# A minibinder for a RovC-like DNA binding domain

The target was the T6SS transcription factor RovC-like DNA binding domain-containing protein from Alphaproteobacteria.

Target sequence: MLVVEAQPIAPGHIDAFDIRCFASMATVLCCGGSEHVLFSDGLRHLQLMVTVGSVLDGPVRLRYLLSGLRHMEAKVLALQRLFGLCRLGRLPRGLFPPQRRARRWAMMLRAWDGEMAGASRRQVAAAIFGETAAHELWESGYRSRMQRLVREAEEMVNGGYLGLLGRATEGKGGF

Starting binder: MPSLREAALSYIDENKGRLSSAKFFRIVANVLIAFHARGESSVDYLLSPDDLELFRRVVAETAAQ

Structure prediction before any mutation:
């Protein structure tokens, strides 16, 4: 959740945020002297708490209240989601959750399938990264990238997937 | 209410020997992707009845592949 203050601003200003542009996905609840804004597409959510001013009276400039280092990554991600919402007109799928991890897991699974099918690592790289990676750029980094990807996939299959759940691999987990 | 971690670990334990480790990796990955898409990033998230239905659907679809 992101805490903001709303300041009235001219409609054409570059900083103008107008909640009416998001009417199909925005719900505003006024409670305890604050406005609680929920943006939702049914699967993804972004919440603002407006502690000063109102988003209901026209375009506003938002002031983001950020302090300290505690939960800093989550606050930065919330800002990126809000910026993406404003830029795209929808909640950006790639920011819910970190797209890089999900993409990495998908690449690991494809690499494992290729190895089990007996495909060469170059063939698998062509399927995952494209023909340029498998040919022109193979010795320029993609061979090593592919070797690391396959090693990570083997580690995941050999019990490393338990680490995604916060457990040590098949050995005794000391906590 | 179980956590996402507890539900996933229970499924793995109950199906050890029946499903491959590669299948368990696919199941864990697909479950985490599904709940992360809903904004739930912690494996300690407590599953409501509707969350349990989603969990079961993702697991069944992945296991059937």
């Amino acid at each position: 959740m992101l805490v903001v203050e709303a300041q009235p601003i001219a409609p054409g200003h570059i900083d103008a945020f107008d909640i009416r542009c998001f009417a199909s996905m925005a719900t505003v609840l006024c409670c305890g002297g604050s406005e609680h804004v929920l943006f939702s597409d049914g699967l993804r959510h972004l919440q603002l708490m407006v502690t000063v001013g109102s988003v209901l009276d026209g375009p506003v400039r938002l002031r983001y209240l950020l302090s300290g280092l505690r939960h800093m990554e989550a606050k930065v991600l919330a800002l990126q989601r809000l910026f993406g919402l404003c830029r795209l007109g929808r909640l950006p799928r790639g920011l819910f959750p970190p797209q890089r991890r999900a993409r990495r897991w998908a690449m690991m699974l494809r690499a494992w399938d290729g190895e089990m099918a007996g495909a060469s690592r170059r063939q698998v790289a062509a399927a995952i990264f494209g023909e340029t990676a498998a040919h022109e750029l193979w010795e320029s980094g993609y061979r090593s990238r592919m070797q690391r990807l396959v090693r990570e996939a083997e580690e995941m299959v050999n019990g490393g997937y338990l680490g995604l759940l916060g457990r040590a691999t098949e050995g005794k987990g000391g906590f | 209410m179980p956590s996402l971690r507890e539900a996933a670990l229970s499924y793995i334990d109950e199906n050890k020997g029946r499903l491959s480790s590669a299948k368990f990796f696919r199941i864990v990955a697909n479950v985490l992707i599904a709940f992360h898409a809903r904004g739930e990033s912690s494996v300690d998230y407590l599953l409501s009845p509707d969350d349990l239905e989603l969990f079961r659907r993702v697991v069944a679809e992945t296991a059937a592949q």

All structures and binding effects were computed with a model, and none was measured.

## The second helix and the loop beyond it

The first mutant combined R to I at position 26 with I to A at position 33. Checked in silico, it looked like a downgrade from the reference, meaning the best design so far, here the starting binder. Both positions lay in the binder's second helix. I26 still rested on target L109 but could not form the arginine's salt bridge to target D113. I33 had packed against target A102 and W105, which alanine only grazed. Either loss could have been responsible.

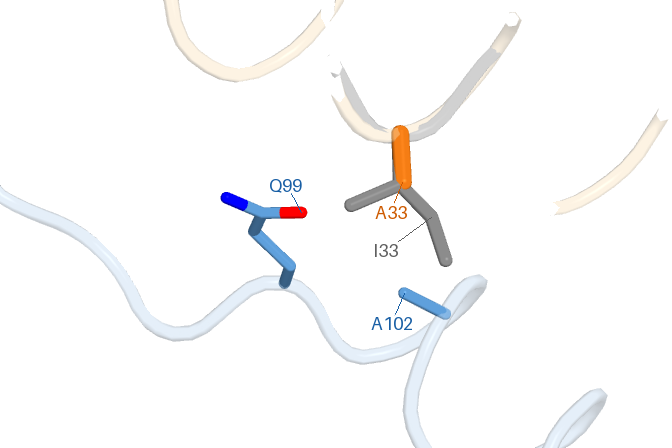
I to A at position 33 near target Q99 and A102, with the old binder laid onto the new pose, the old side chain gray, the new one orange and target residues blue. Each close-up shows one of several predicted models, with close polar atoms joined by dashes; a bond that most other predictions lack is treated as absent in the text.

The mutant with S to D at position 42, set against the reference, was a stronger predicted binder. Neither side chain at this loop position touched the target consistently, so direct contacts did not explain the gain. Elsewhere, binder M1 came to rest on target H36 and binder Y45 on target Q47, suggesting an indirect effect on how the loop sat. D42 was carried forward.

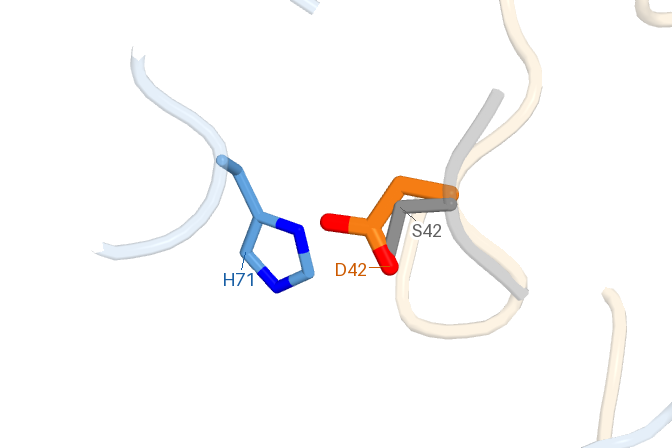
S to D at position 42 with target H71, the old binder laid onto the new pose.

Predicted affinity for R to A at position 38 was severely compromised. The arginine, in the second helix, had lain against target H45, and with alanine the model could not place the binder with confidence. That contact alone hardly explained so large a loss, though the long, charged side chain may have helped orient the binder. R38 stayed.

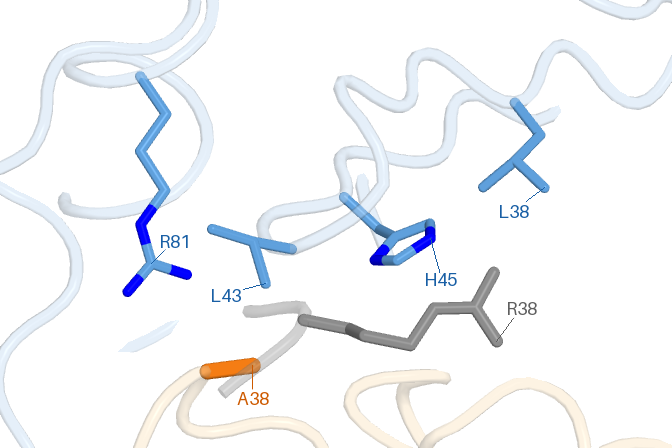
R to A at position 38 with target L38, L43, H45 and R81, the mutant laid onto the earlier pose.

Compared with the reference, the binder carrying F to L at position 25 and A to L at position 37 showed a large loss of predicted affinity. Binder F25 had sat among target M108, L109, M156 and Y161, while A37 had only brushed target L43. No reliable pose emerged. Leucine may have underfilled the ring's hydrophobic pocket or crowded position 37, but the two effects could not be separated, and neither replacement was kept.

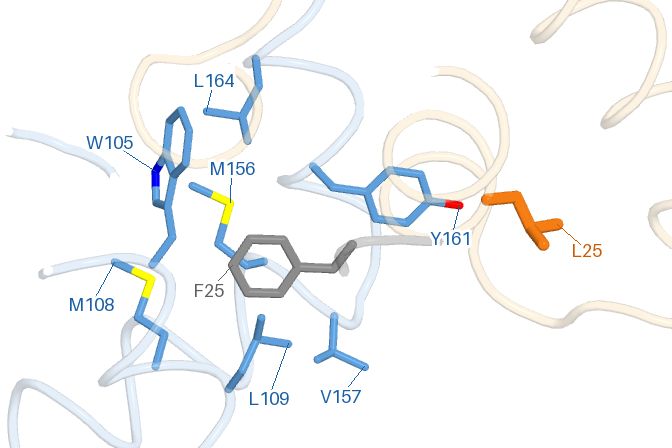
F to L at position 25 among target W105, M108, L109, M156, V157, Y161 and L164, the mutant laid onto the earlier pose.

As for L to A at position 32 with V to L at position 43, the design ended up binding worse in the model. Binder L32 had bridged target W105 and L164, whereas alanine reached only W105. In the loop, leucine touched target L165 just as valine had. The binder shifted, gaining a salt bridge from its D13 to target R167 while its A29 and I33 came off target W105. Thinner packing around that tryptophan was a plausible cause, though the larger loop residue could also have contributed. The reference stood.

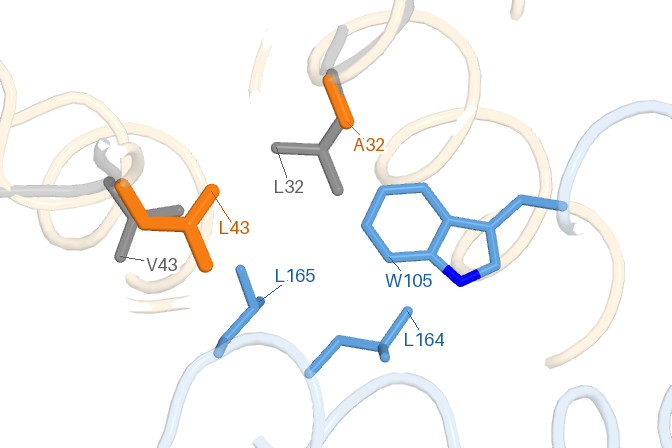
L to A at position 32 and V to L at position 43 with target W105, L164 and L165, the old binder laid onto the new pose.

Checked in silico, R to V at position 38 with S to T at position 48 looked like a major downgrade. Valine still met target H45, and loop position 48 made no lasting contact before or after. The pose moved, however, and binder M1 left target H36. Given the earlier alanine result, losing the arginine was the likelier cause, which would mean that merely touching H45 was not enough. Both replacements were dropped.

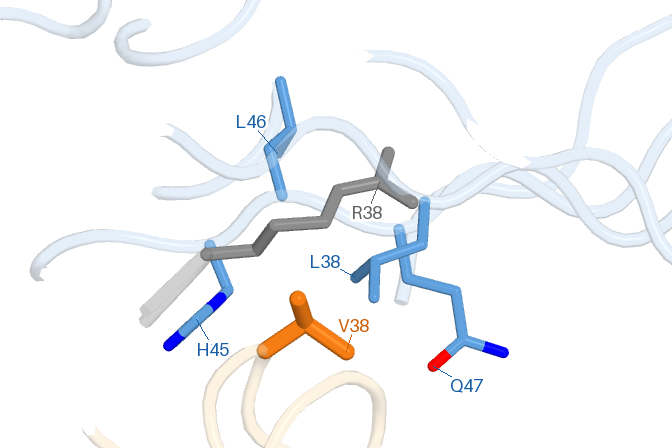
R to V at position 38 with target L38, H45, L46 and Q47, the old binder laid onto the new pose.

## The loop and the helical pocket

The mutant with E to Q at position 40 and Y to E at position 45, set against the reference, was predicted to bind more strongly. Position 40 traded a glancing contact with target M1 for one with target Q47. Binder Y45 had leaned on Q47, whereas the glutamate packed against target M1 and hydrogen bonded to its backbone. The pose also adjusted, bringing binder F25, A29 and I33 against target V157, L109 and A106, respectively, at the cost of some other contacts. The new hydrogen bond and the reseated helix may both have helped, and the pair entered the reference together.

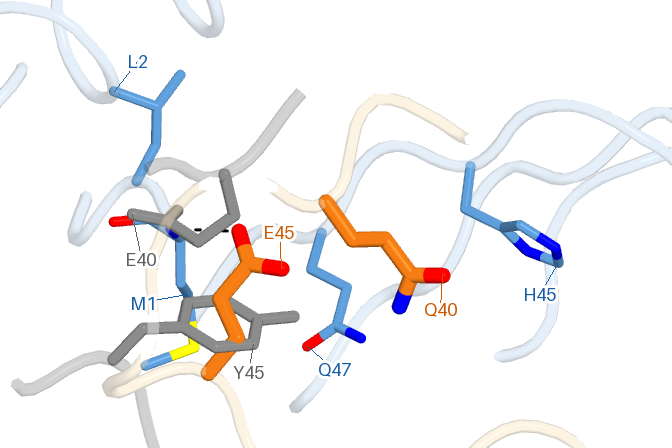
Y to E at position 45 and E to Q at position 40 with target M1, L2, H45 and Q47.

In comparison to that reference, the binder carrying L to Y at position 46 showed a gain in predicted affinity. The leucine had found no stable partner. Tyrosine lay against target M1, H36 and M49 and made a backbone hydrogen bond to target Q47, while the binder's own M1 settled onto target L29, C31 and H36. A broad aromatic ring suits the face of a sheet, and here it probably tied the loop to the target's strands. Y46 was carried forward.

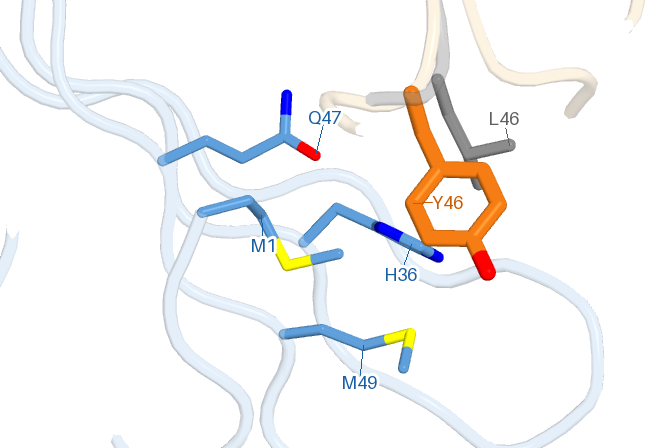
L to Y at position 46 with target M1, H36, Q47 and M49.

Modelled affinity for F to W at position 25 with Y to R at position 46 was badly compromised. Tryptophan kept all the phenylalanine's partners and added target W105, but arginine held none of the tyrosine's. The binder moved, and its M1 came away from the strands. The contacts pointed to position 46, although strain from the larger ring at 25 could not be excluded. The reference was unchanged.

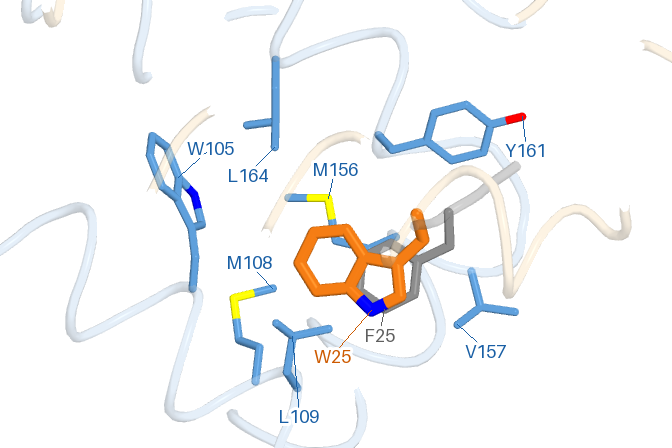
F to W at position 25 among target W105, M108, L109, M156, V157, Y161 and L164.

As for G to Q at position 39, the mutant was predicted to bind far worse. The glycine, just past the second helix, had formed a main-chain hydrogen bond with the backbone of target L43. Glutamine lost it and made no steady contact of its own, and the pose shifted. Glycine can adopt backbone angles that are costly for other residues, and this turn probably relied on that freedom. G39 was retained.

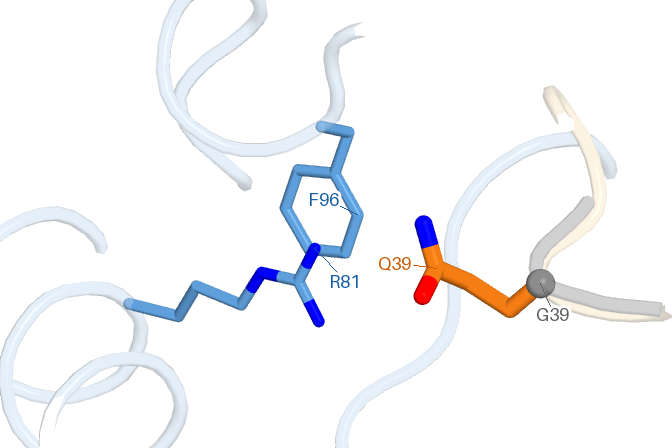
G to Q at position 39 with target R81 and F96, the old binder laid onto the new pose.

## Across the target's helices and strands

Checked computationally, A to R at position 8 with F to N at position 24 looked like a steep downgrade. Binder A8, in the first helix, had sat against target L165, and binder F24 against target Y161. The mutant gave no trustworthy pose to inspect. A bulky charge beside a leucine and a small polar amide in place of an aromatic ring could each have spoiled this hydrophobic surface. Neither was kept.

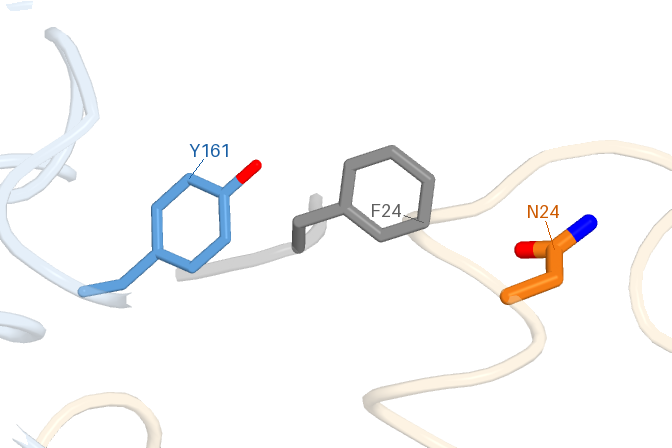
F to N at position 24 with target Y161, the mutant laid onto the earlier pose.

The mutant with Y to N at position 46, set against the reference, was a much weaker predicted binder and was discarded. Asparagine lost the packing on target M1, H36 and M49 along with the hydrogen bond to target Q47. The pose changed, and binder M1 again left the strands. This single replacement showed that losing the tyrosine could be very costly on its own, presumably because a short amide cannot cover the same surface.

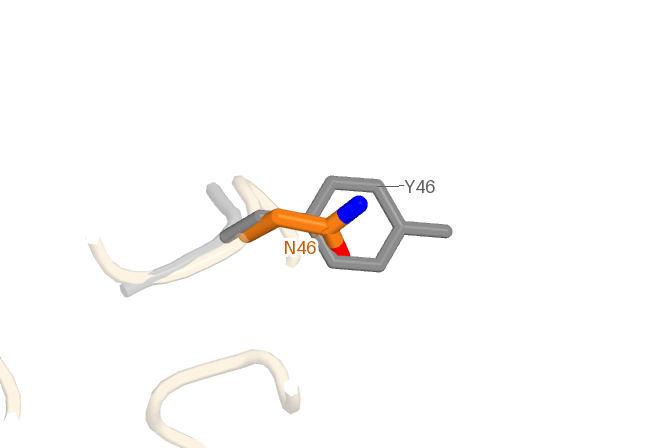
Y to N at position 46, the old binder laid onto the new pose, with no target residue near enough to draw.

For R to M at position 38, computed affinity fell sharply. In the reference, the arginine only skimmed target G42, L43, R44 and H45. Methionine packed against H45, yet binder M1 lost target C31 and H36, and binder S21 lost target V157. The local contacts did not account for the size of the drop. Since methionine offers length without charge, the arginine's charged tip may have been what mattered. R38 remained.

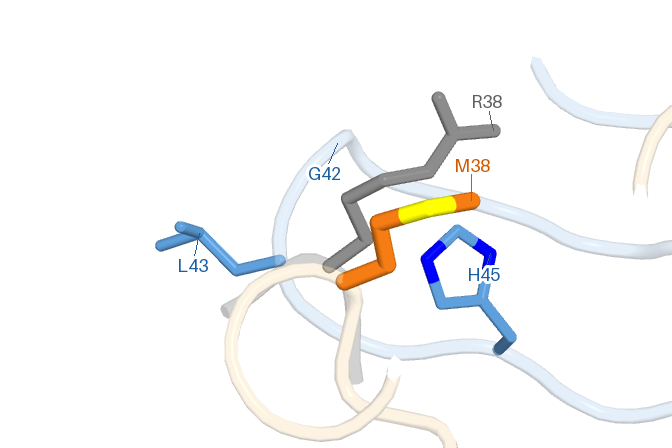
R to M at position 38 with target G42, L43 and H45.

Relative to the reference, the binder carrying V to I at position 28 and E to W at position 45 showed a loss of predicted affinity. Isoleucine kept the valine's contacts with target L164 and L165. In the reference, binder E45 touched target M1 and Q47 and hydrogen bonded to target H45. Tryptophan spread over target L38, H45 and Q47 without that bond, and the backbone link from binder G39 to target L43 also disappeared. Added bulk seemed a poor trade for hydrogen bonds, though neither replacement was tested alone. Both were set aside.

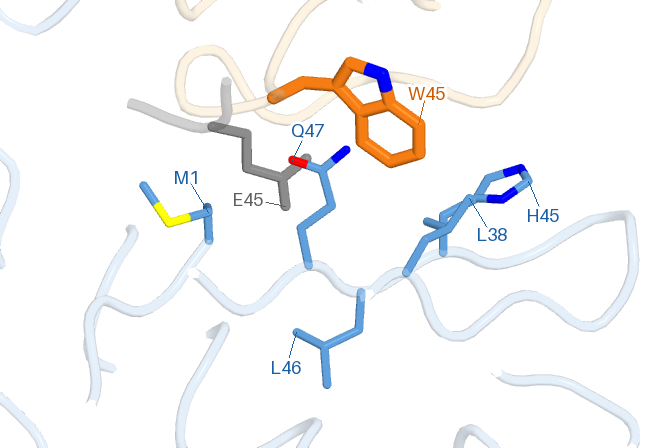
E to W at position 45 with target M1, L38, H45, L46 and Q47.

As for I to F at position 33, the design ended up binding far worse in the model. The isoleucine had fitted against target A102, W105 and A106, and with phenylalanine no convincing pose was found. Alanines let a neighbouring helix approach closely, so there was probably too little room for a rigid ring. I33 was kept.

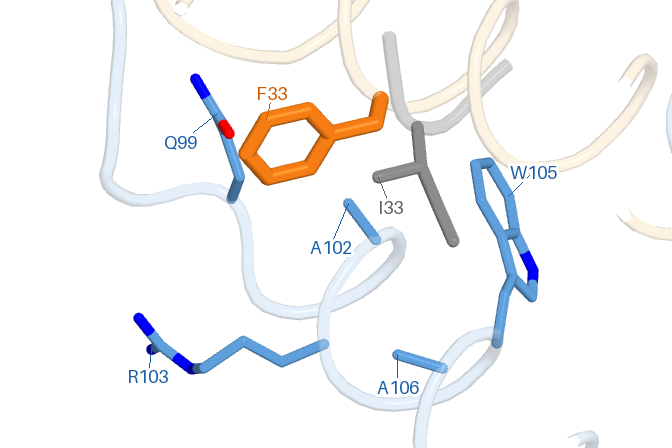
I to F at position 33 with target Q99, A102, R103, W105 and A106, the mutant laid onto the earlier pose.

Checked in silico, F to W at position 25 with R to Q at position 38 looked like a large downgrade. Tryptophan touched the same target residues as phenylalanine, while glutamine lost even the arginine's light contacts. The pose shifted, and binder M1 came off the strands. Losing R38 could have sufficed, judging by the other replacements there, so the effect of tryptophan itself remained unresolved. Neither was adopted.

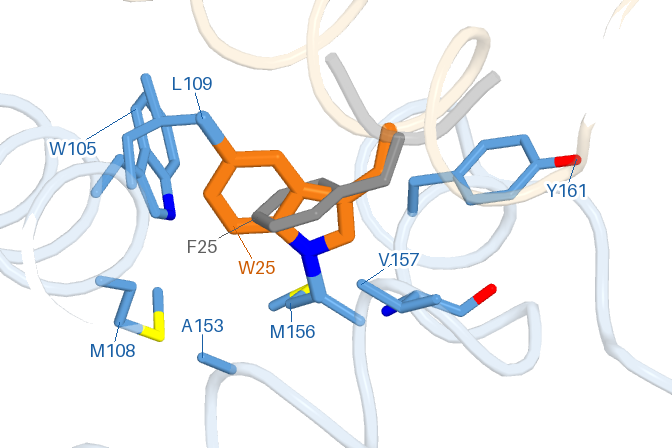
F to W at position 25 among target W105, M108, L109, A153, M156, V157 and Y161.

## The whole interface

The best design carried S to D at position 42, E to Q at position 40, Y to E at position 45 and L to Y at position 46. All lay in the loop after the second helix, and together they gave far better predicted binding than the start.

Final binder: MPSLREAALSYIDENKGRLSSAKFFRIVANVLIAFHARGQSDVDEYLSPDDLELFRRVVAETAAQ

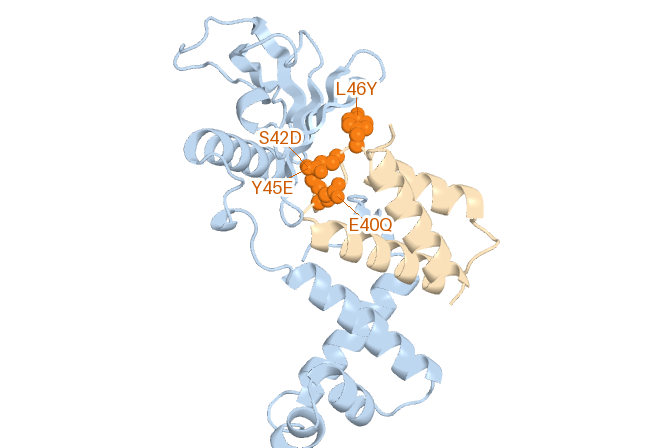
The final complex, with the target pale blue, the binder pale orange and the side chains that differ from the start as orange spheres.

The predictions favored a binder that covered both the target's hydrophobic helices and its strands. On the helices, binder F25 filled the pocket of target M108, L109, M156, V157 and Y161. Binder A8, F24, V28 and L32 covered the surface formed by target W105, Y161, L164 and L165, and binder R26 paired with target D113. These positions were changed only in pairs, so their individual weights remained uncertain, but no such change helped. At position 33, a medium aliphatic side chain was preferred to an aromatic ring.

Toward the strands, the predictions favored tyrosine at binder position 46, glycine at 39 for the backbone link to target L43, and Q40 together with a hydrogen-bonding E45. They also favored aspartate at 42 and arginine at 38, although the contacts explained neither well. The changes to avoid, by these predictions, were thinning the hydrophobic face or making it polar, crowding position 33, giving position 39 a side chain, trading Y46 for a polar or charged residue without a ring, and replacing R38 because its contacts looked slight.